The target was a bacterial nucleotidyltransferase.

Target sequence: MIIDITPLEKAVARLREGLIRYQQDTADTQIRDGLIQRFEFTYELSHKLLRRWLAATAASPDAIHALTFQDLIRVGNEQGLLRGDWTAWRSYREMRARTSHTYDEDTALQVVAGIPAFLNEAEYLYGKLAERLR

Starting minibinder: QIAAAFASSADARDMLDFAIWAFNEYGKLDDSDDGDDDDDEDREFLQWIRTLIVAYMRAEAERQQQ

Structure prediction before any mutation:
Amino acid sequence: MIIDITPLEKAVARLREGLIRYQQDTADTQIRDGLIQRFEFTYELSHKLLRRWLAATAASPDAIHALTFQDLIRVGNEQGLLRGDWTAWRSYREMRARTSHTYDEDTALQVVAGIPAFLNEAEYLYGKLAERLR
Amino acid sequence: QIAAAFASSADARDMLDFAIWAFNEYGKLDDSDDGDDDDDEDREFLQWIRTLIVAYMRAEAERQQQ
């Protein structure tokens, strides 16, 4: 197995640090925007690594690469890699989509409110991948 | 906007450190993936990171002019 999951470990750590820092000063919009940046990166990285891991361990890697996001989450759940189901991951995708363009304060606050749950999901995924690579 | 003053230099440095690291890591993922993933989203994400680095540099320069 040649998939490097070390970046996900660091991304999860930096996301946790950003959440802790934000909670110390929730009125600071720059710290909040920085937290959202870490969510965006950690989300994208989680998606890429999940797909790469599933493809590297599948009988048909091309089939994995062709999966929709919803089907990728379903397969990830079936293999015990994800704690949340499609309902949870649909909400994380919605959070990511809401930050793809300029966002107002209400949107930022809604995304930030979902970050603790996403952090737990990304941490779960890292832990499961790390177990599999031992 | 990111050009607004950061709470402290430590916070500003921490955000820059993350942005630089994330930019480099995302580039490595591109190099190891022969286009099997969502390439348009990857380019958009990298452009987004570049925008944040530029905005951070602008905000830091403005703070130094106080």
């Amino acid at each position: 197995m040649i998939i490097d999951i070390t970046p996900l470990e660091k991304a999860v750590a930096r996301l946790r640090e950003g959440l802790i820092r934000y909670q110390q000063d929730t009125a600071d919009t720059q710290i909040r925007d920085g937290l959202i940046q870490r969510f965006e990166f950690t989300y994208e990285l989680s998606h890429k690594l999940l797909r790469r891991w599933l493809a590297a361990t599948a009988a048909s890697p091309d089939a994995i690469h062709a999966l929709t996001f919803q089907d990728l989450i379903r397969v990830g759940n079936e293999q015990g890699l994800l704690r949340g189901d499609w309902t949870a991951w649909r909400s994380y995708r919605e959070m990511r989509a809401r930050t793809s363009h300029t966002y107002d304060e209400d949107t930022a606050l809604q995304v930030v409110a979902g970050i603790p749950a996403f952090l737990n999901e990304a941490e779960y995924l890292y832990g499961k991948l790390a177990e599999r690579l031992r | 906007q990111i050009a607004a003053a950061f709470a402290s230099s430590a916070d500003a440095r921490d955000m820059l450190d993350f942005a630089i690291w994330a930019f480099n890591e995302y580039g490595k993922l591109d190099d190891s993936d022969d286009g099997d993933d969502d390439d348009d989203e990857d380019r958009e994400f990298l452009q987004w990171i570049r925008t944040l680095i530029v905005a951070y540099m602008r905000a830091e320069a403005e703070r130094q002019q106080q």

All structures and binding outcomes described here came from computation, and none was measured.

Trial 1 combined p.Gln1Ser, p.Phe6Glu and p.Trp48Ser, and ranked higher than the starting design. Binder Phe6 had rested against target Gln30, and binder Trp48 against target Gln37 and Glu40. Neither replacement kept a steady contact, and position 1 had none either way. Meanwhile, binder Phe18 gained packing with target Gln37, and binder Tyr26 with target Glu44. Removing bulky rings from polar surface may have let the helices settle better, though no single substitution could be credited. This variant became the parent.

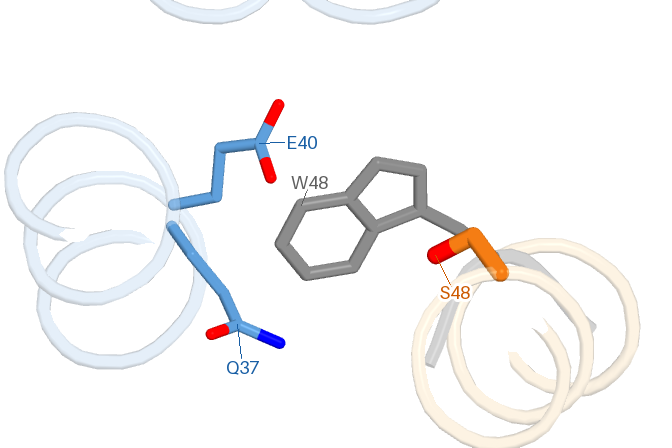
The binder's p.Trp48Ser beside target Gln37 and Glu40, with the old side chain gray, the new one orange and target residues blue. In every panel, a dashed line is a polar contact in that particular model; some don't hold up in repeat predictions, and the text doesn't count them.

In trial 2, p.Ala19Gln with p.Ala22Val lowered predicted affinity. Binder Gln19 hydrogen-bonded to target Gln37, which alanine had only grazed, and lay against target Phe41, as did binder Val22. However, the pose shifted: binder Asp11 left target Ile31, binder Met15 moved from target Gln30 toward Arg38, and binder Asp14 lost its backbone hydrogen bond with target Arg14. The added bulk probably displaced the first helix.

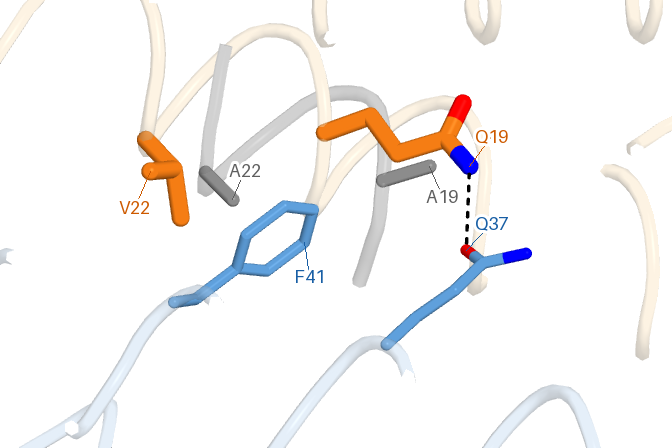
The binder's p.Ala19Gln and p.Ala22Val with target Gln37 and Phe41.

Trial 3, p.Ala22Leu with p.Leu29Met, ranked far below the parent. Binder Ala22 had sat against target Phe41, and binder Leu29 against target Leu45 and Lys48. The variant could not be placed reliably, so its contacts offered no explanation. Crowding at position 22 was plausible, as was a poorer fit of flexible methionine at 29.

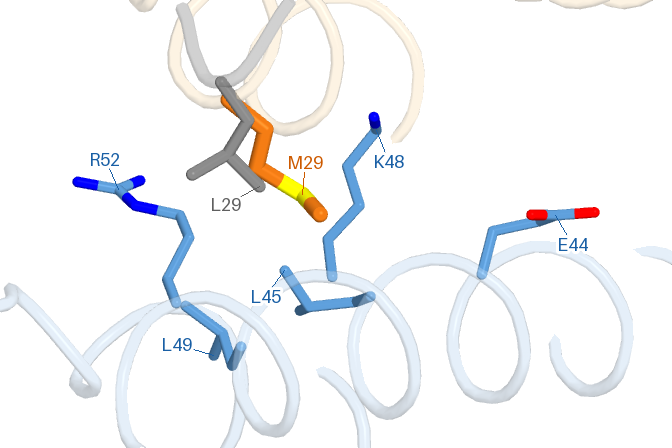
The binder's p.Leu29Met, overlaid on the parent's pose, near target Leu45, Lys48 and Arg52.

Trial 4 introduced p.Phe18Trp, p.Ala22Pro and p.Glu25Pro, and predicted affinity fell sharply. In the parent, binder Phe18 had touched target Arg14, Gln37, Arg38 and Phe41, binder Ala22 target Phe41, and binder Glu25 target Pro7. No dependable pose emerged. Proline lacks the amide hydrogen needed for helical hydrogen bonding, so the prolines probably disrupted the first helix, obscuring any effect of tryptophan.

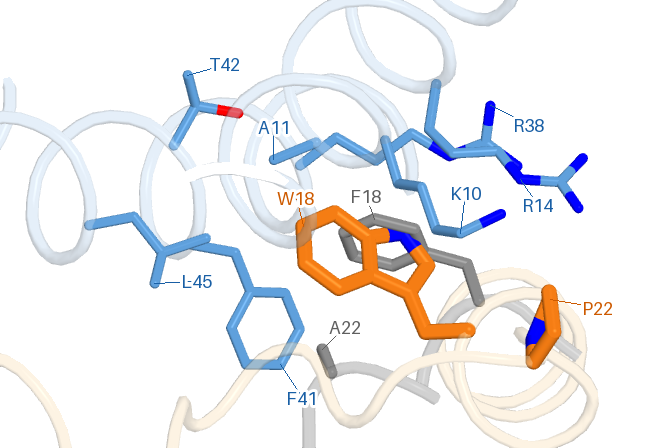
The binder's p.Phe18Trp and p.Ala22Pro near target Arg14, Arg38 and Phe41.

With p.Tyr26Phe and p.Ser32Asp, trial 5 ranked about level with the parent, which was retained. Binder Phe26 kept tyrosine's packing against target Phe41, Glu44 and Lys48, suggesting that the ring mattered more than the hydroxyl. Binder Asp32, like serine, only brushed target Arg52 and formed no salt bridge despite its complementary charge.

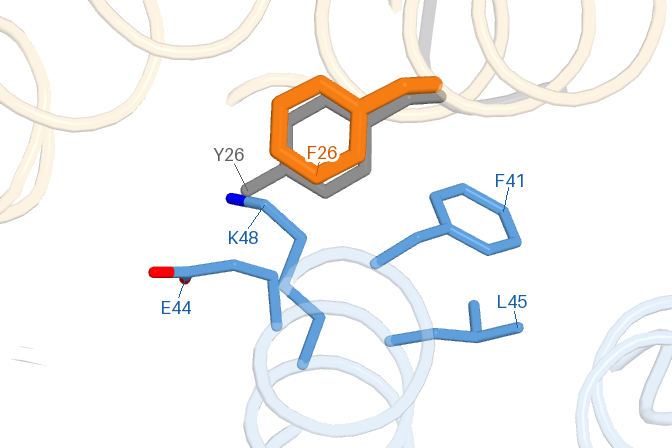
The binder's p.Tyr26Phe among target Phe41, Glu44, Leu45 and Lys48.

Trial 6 paired p.Asp11Asn with p.Phe18His and ranked much lower. Binder Asp11 had formed a salt bridge with target Arg21 and leaned on target Ile31, while binder Phe18 had lain among target Arg14, Gln37, Arg38 and Phe41. Neutral asparagine could not preserve the charge pair, and histidine offered a smaller, more polar ring. With the variant's placement uncertain, either could have been responsible.

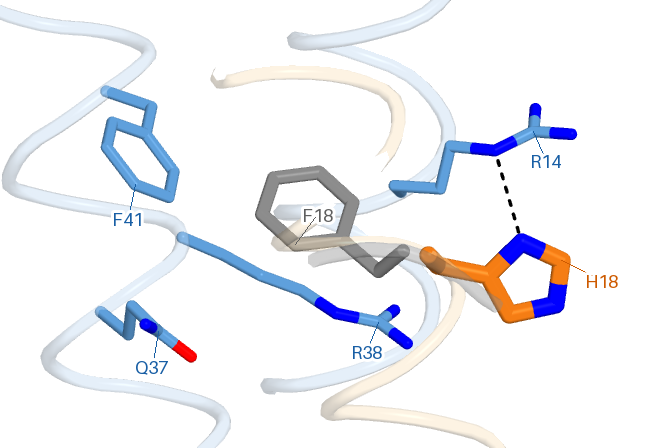
The binder's p.Phe18His with target Arg14, Gln37, Arg38 and Phe41.

Predicted affinity rose in trial 7, with p.Glu25Val and p.Asp38Glu. Binder Val25 kept glutamate's contact with target Pro7 and added target Phe41, putting a nonpolar side chain on a nonpolar patch. On the second helix, binder Glu38 formed a salt bridge with target Arg51, where the shorter aspartate had no lasting partner. Either gain could have outweighed binder Leu29 losing contact with target Leu45. Both substitutions passed into the new parent.

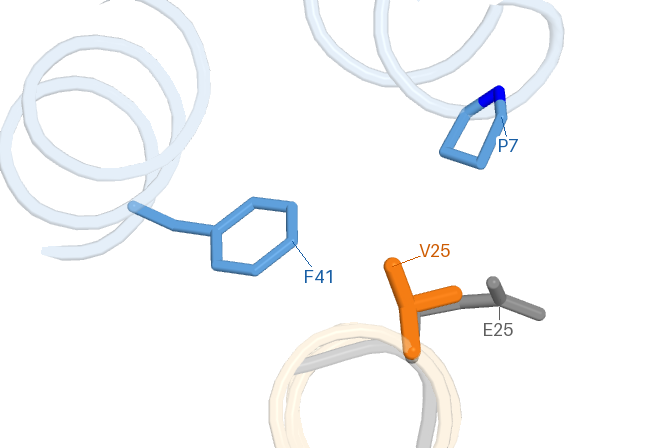
The binder's p.Glu25Val beside target Pro7 and Phe41.

Trial 8, p.Ala22Ile with p.Val25Ala, ranked lower. Binder Ile22 still met target Phe41, but binder Ala25 reached only target Pro7. Despite new packing elsewhere, the losses of trial 2 recurred: binder Asp11, Asp14 and Met15 gave up the same contacts with target Ile31, Arg14 and Gln30. Both trials had placed a branched residue at 22, suggesting that extra bulk there pushed the helix out of position.

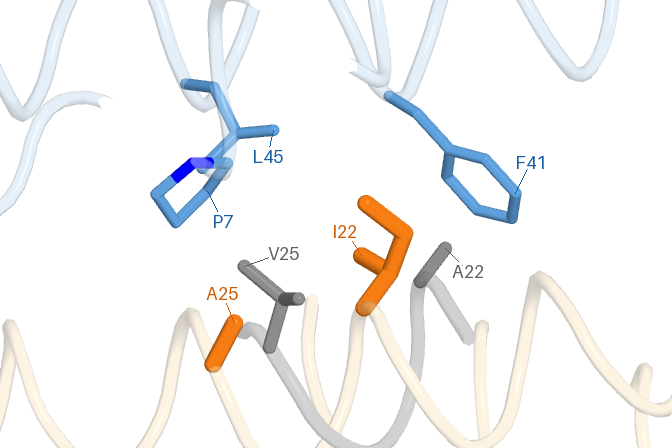
The binder's p.Ala22Ile and p.Val25Ala near target Pro7, Phe41 and Leu45.

In trial 9, p.Tyr26Gln and p.Phe45Gln brought a large fall in predicted affinity. Binder Tyr26 had covered target Phe41, Glu44 and Lys48, and binder Phe45 target Glu40, Phe41 and Glu44. The glutamines made only glancing contact, and binder Glu38 lost its salt bridge with target Arg51. Flexible polar side chains apparently could not replace the broad rings around target Phe41.

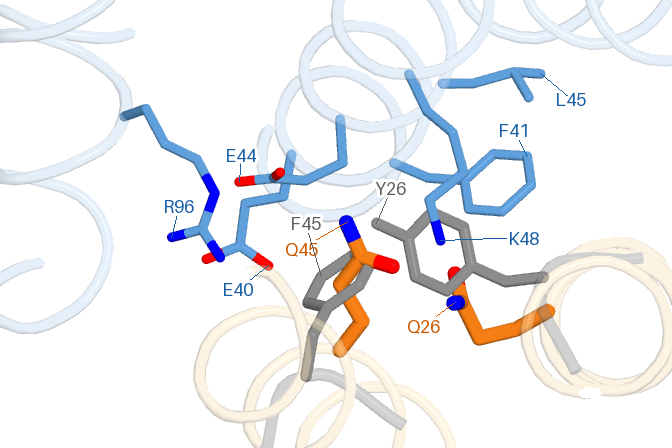
The binder's p.Tyr26Gln and p.Phe45Gln facing target Glu40, Phe41, Glu44 and Lys48.

Trial 10 combined p.Met15Arg, p.Gly35Tyr and p.Gln65Ala, and ranked far lower. Of these binder positions, only Met15 had consistently touched the target, at Gln30 and Gly34. No convincing pose was found. Arginine may have been unwelcome so near the target's own arginines, although replacing the binder's loop glycine could also have strained its fold.

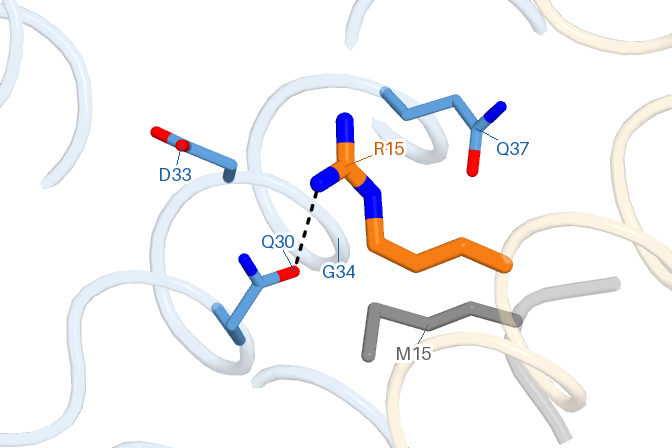
The binder's p.Met15Arg near target Gln30, Asp33, Gly34 and Gln37.

The substitutions of trial 11, p.Asp11Asn and p.Glu38Ser, cut predicted affinity steeply. Binder Asn11 lay against target Gln30 instead of Arg21 and Ile31, and binder Ser38 lost the link to target Arg51. Binder Ser8 and Met15 found new hydrogen bonds, but binder Asp14 lost its backbone bond with target Arg14. The acids seemed to anchor opposite ends of the interface, though their contributions could not be separated.

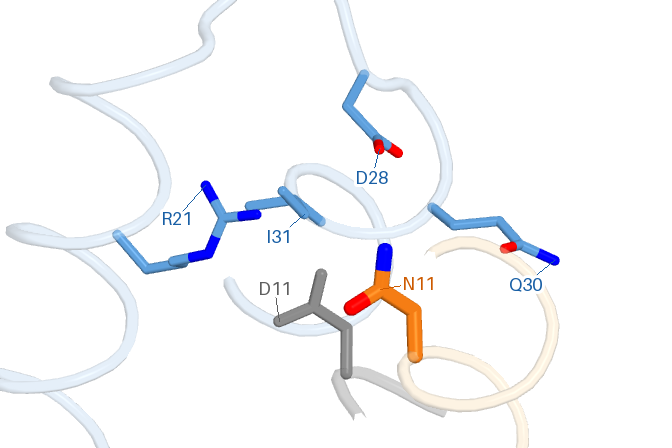
The binder's p.Asp11Asn with target Arg21, Asp28, Gln30 and Ile31.

Trial 12, p.Ser8Asn with p.Met15Phe, also ranked far lower. Binder position 8 went from no steady contact to skimming target Asp28. Binder Phe15 stayed on target Gly34 but exchanged target Gln30 for Ile31 and Arg38. These contacts did not explain so large a fall; perhaps a rigid ring fitted the surface over the glycine less well than pliable methionine.

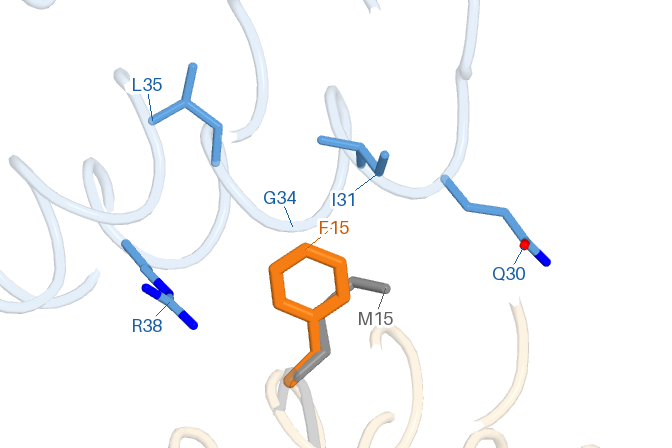
The binder's p.Met15Phe among target Gln30, Ile31, Gly34 and Arg38.

For p.Leu29Phe and p.Tyr56Phe, in trial 13, predicted affinity dropped a long way. Binder Phe29 kept leucine's packing with target Lys48 and Arg52 and added Leu45, but lost the backbone hydrogen bond with target Arg52. Without its hydroxyl, binder Phe56 could not hydrogen-bond to target Gln37, and binder Tyr26 also slipped off target Glu44. The extra packing apparently failed to repay these losses.

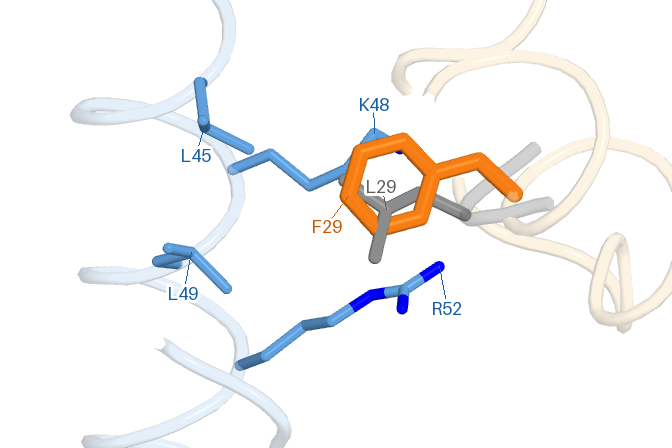
The binder's p.Leu29Phe beside target Leu45, Lys48, Leu49 and Arg52.

Trial 14 paired p.Phe18His with p.Ser32Glu and ranked higher, becoming the parent. Binder His18 preserved phenylalanine's packing against target Arg14, Arg38 and Phe41. Binder Glu32 formed a salt bridge with target Arg52, which the shorter serine and aspartate had only brushed. That bridge was a plausible source of the gain, though it was never tested alone. Histidine's acceptance here pointed to p.Asp11Asn as the likelier problem in trial 6.

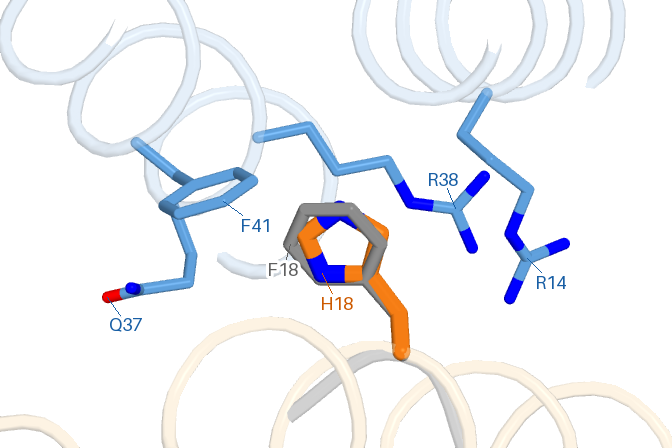
The binder's p.Phe18His with target Arg14, Gln37, Arg38 and Phe41.

Trial 15 made p.Leu29Lys and p.Leu52Ile, and predicted affinity fell heavily. Binder Ile52 retained leucine's contact with target Gln37, but binder Lys29 lost its hold on target Lys48 and Arg52. The salt bridges from binder Asp33 to both residues vanished, as did that from binder Asp42 to target Lys48. A positive charge facing this basic patch probably repelled it.

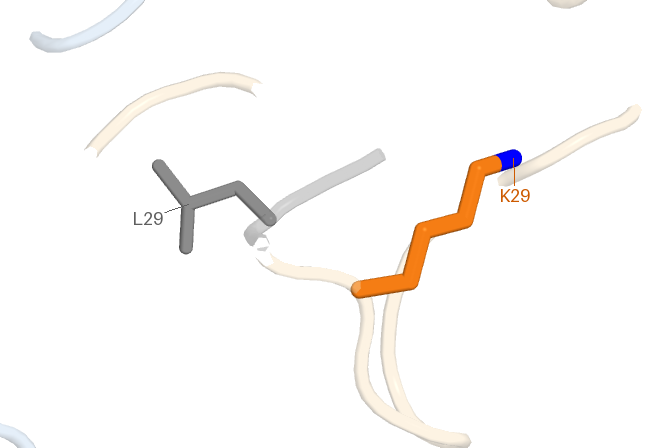
The binder's p.Leu29Lys, with the parent overlaid on the variant's pose and no target residue near enough to draw.

Trial 16, p.Ala22Val with p.Phe45Trp, ranked well below the parent, by a large margin. Binder Ala22 had touched target Phe41, and binder Phe45 had nestled against target Glu40, Phe41, Glu44 and Arg96. The variant had no trustworthy pose. Enlarging both side chains may have overcrowded target Phe41, consistent with earlier trials at position 22.

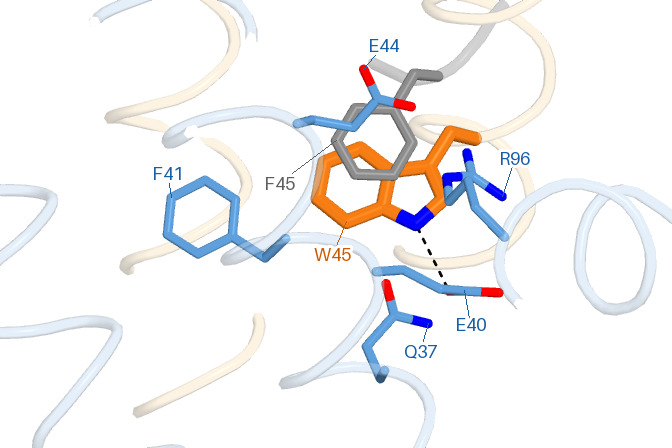
The binder's p.Phe45Trp near target Glu40, Phe41, Glu44 and Arg96.

The best design came from trial 14 and carried p.Gln1Ser, p.Phe6Glu, p.Phe18His, p.Glu25Val, p.Ser32Glu, p.Asp38Glu and p.Trp48Ser. It ranked far above the starting design, with a confidently modelled interface.

Final sequence: SIAAAEASSADARDMLDHAIWAFNVYGKLDDEDDGDDEDDEDREFLQSIRTLIVAYMRAEAERQQQ

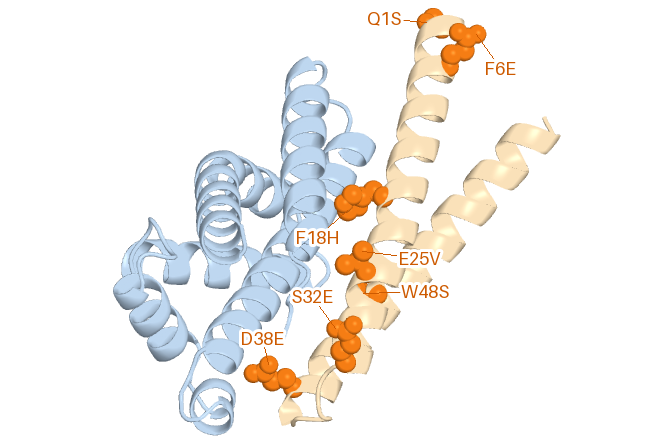
The final complex, with the target pale blue, the binder pale orange and side chains differing from the start as orange spheres.

The predictions favored close packing around target Phe41, supplied by binder positions 18, 21, 22, 25, 26 and 45. Position 18 accepted histidine or phenylalanine, and 26 tyrosine or phenylalanine. The best design kept alanine at 22, valine at 25, phenylalanine at 45 and the never-varied Trp21. On either side, binder Met15 lay over target Gly34, and binder Leu29 against target Lys48 and Arg52.

Around this core, the predictions favored acids able to reach the target's basic residues: binder Asp11 for target Arg21, binder Asp14 for target Arg14 and Arg38, binder Glu32 for target Arg52, and binder Asp33 and Asp42 for target Lys48. Large rings at binder positions 6 and 48 appeared dispensable. Because substitutions always came in combination, the cautions remained inferences: avoid bulk at binder position 22, prolines within the first helix, glutamines in place of the rings at 26 and 45, loss of the acid at 11, and replacement of Met15 or Leu29, whether by aromatic or positively charged residues.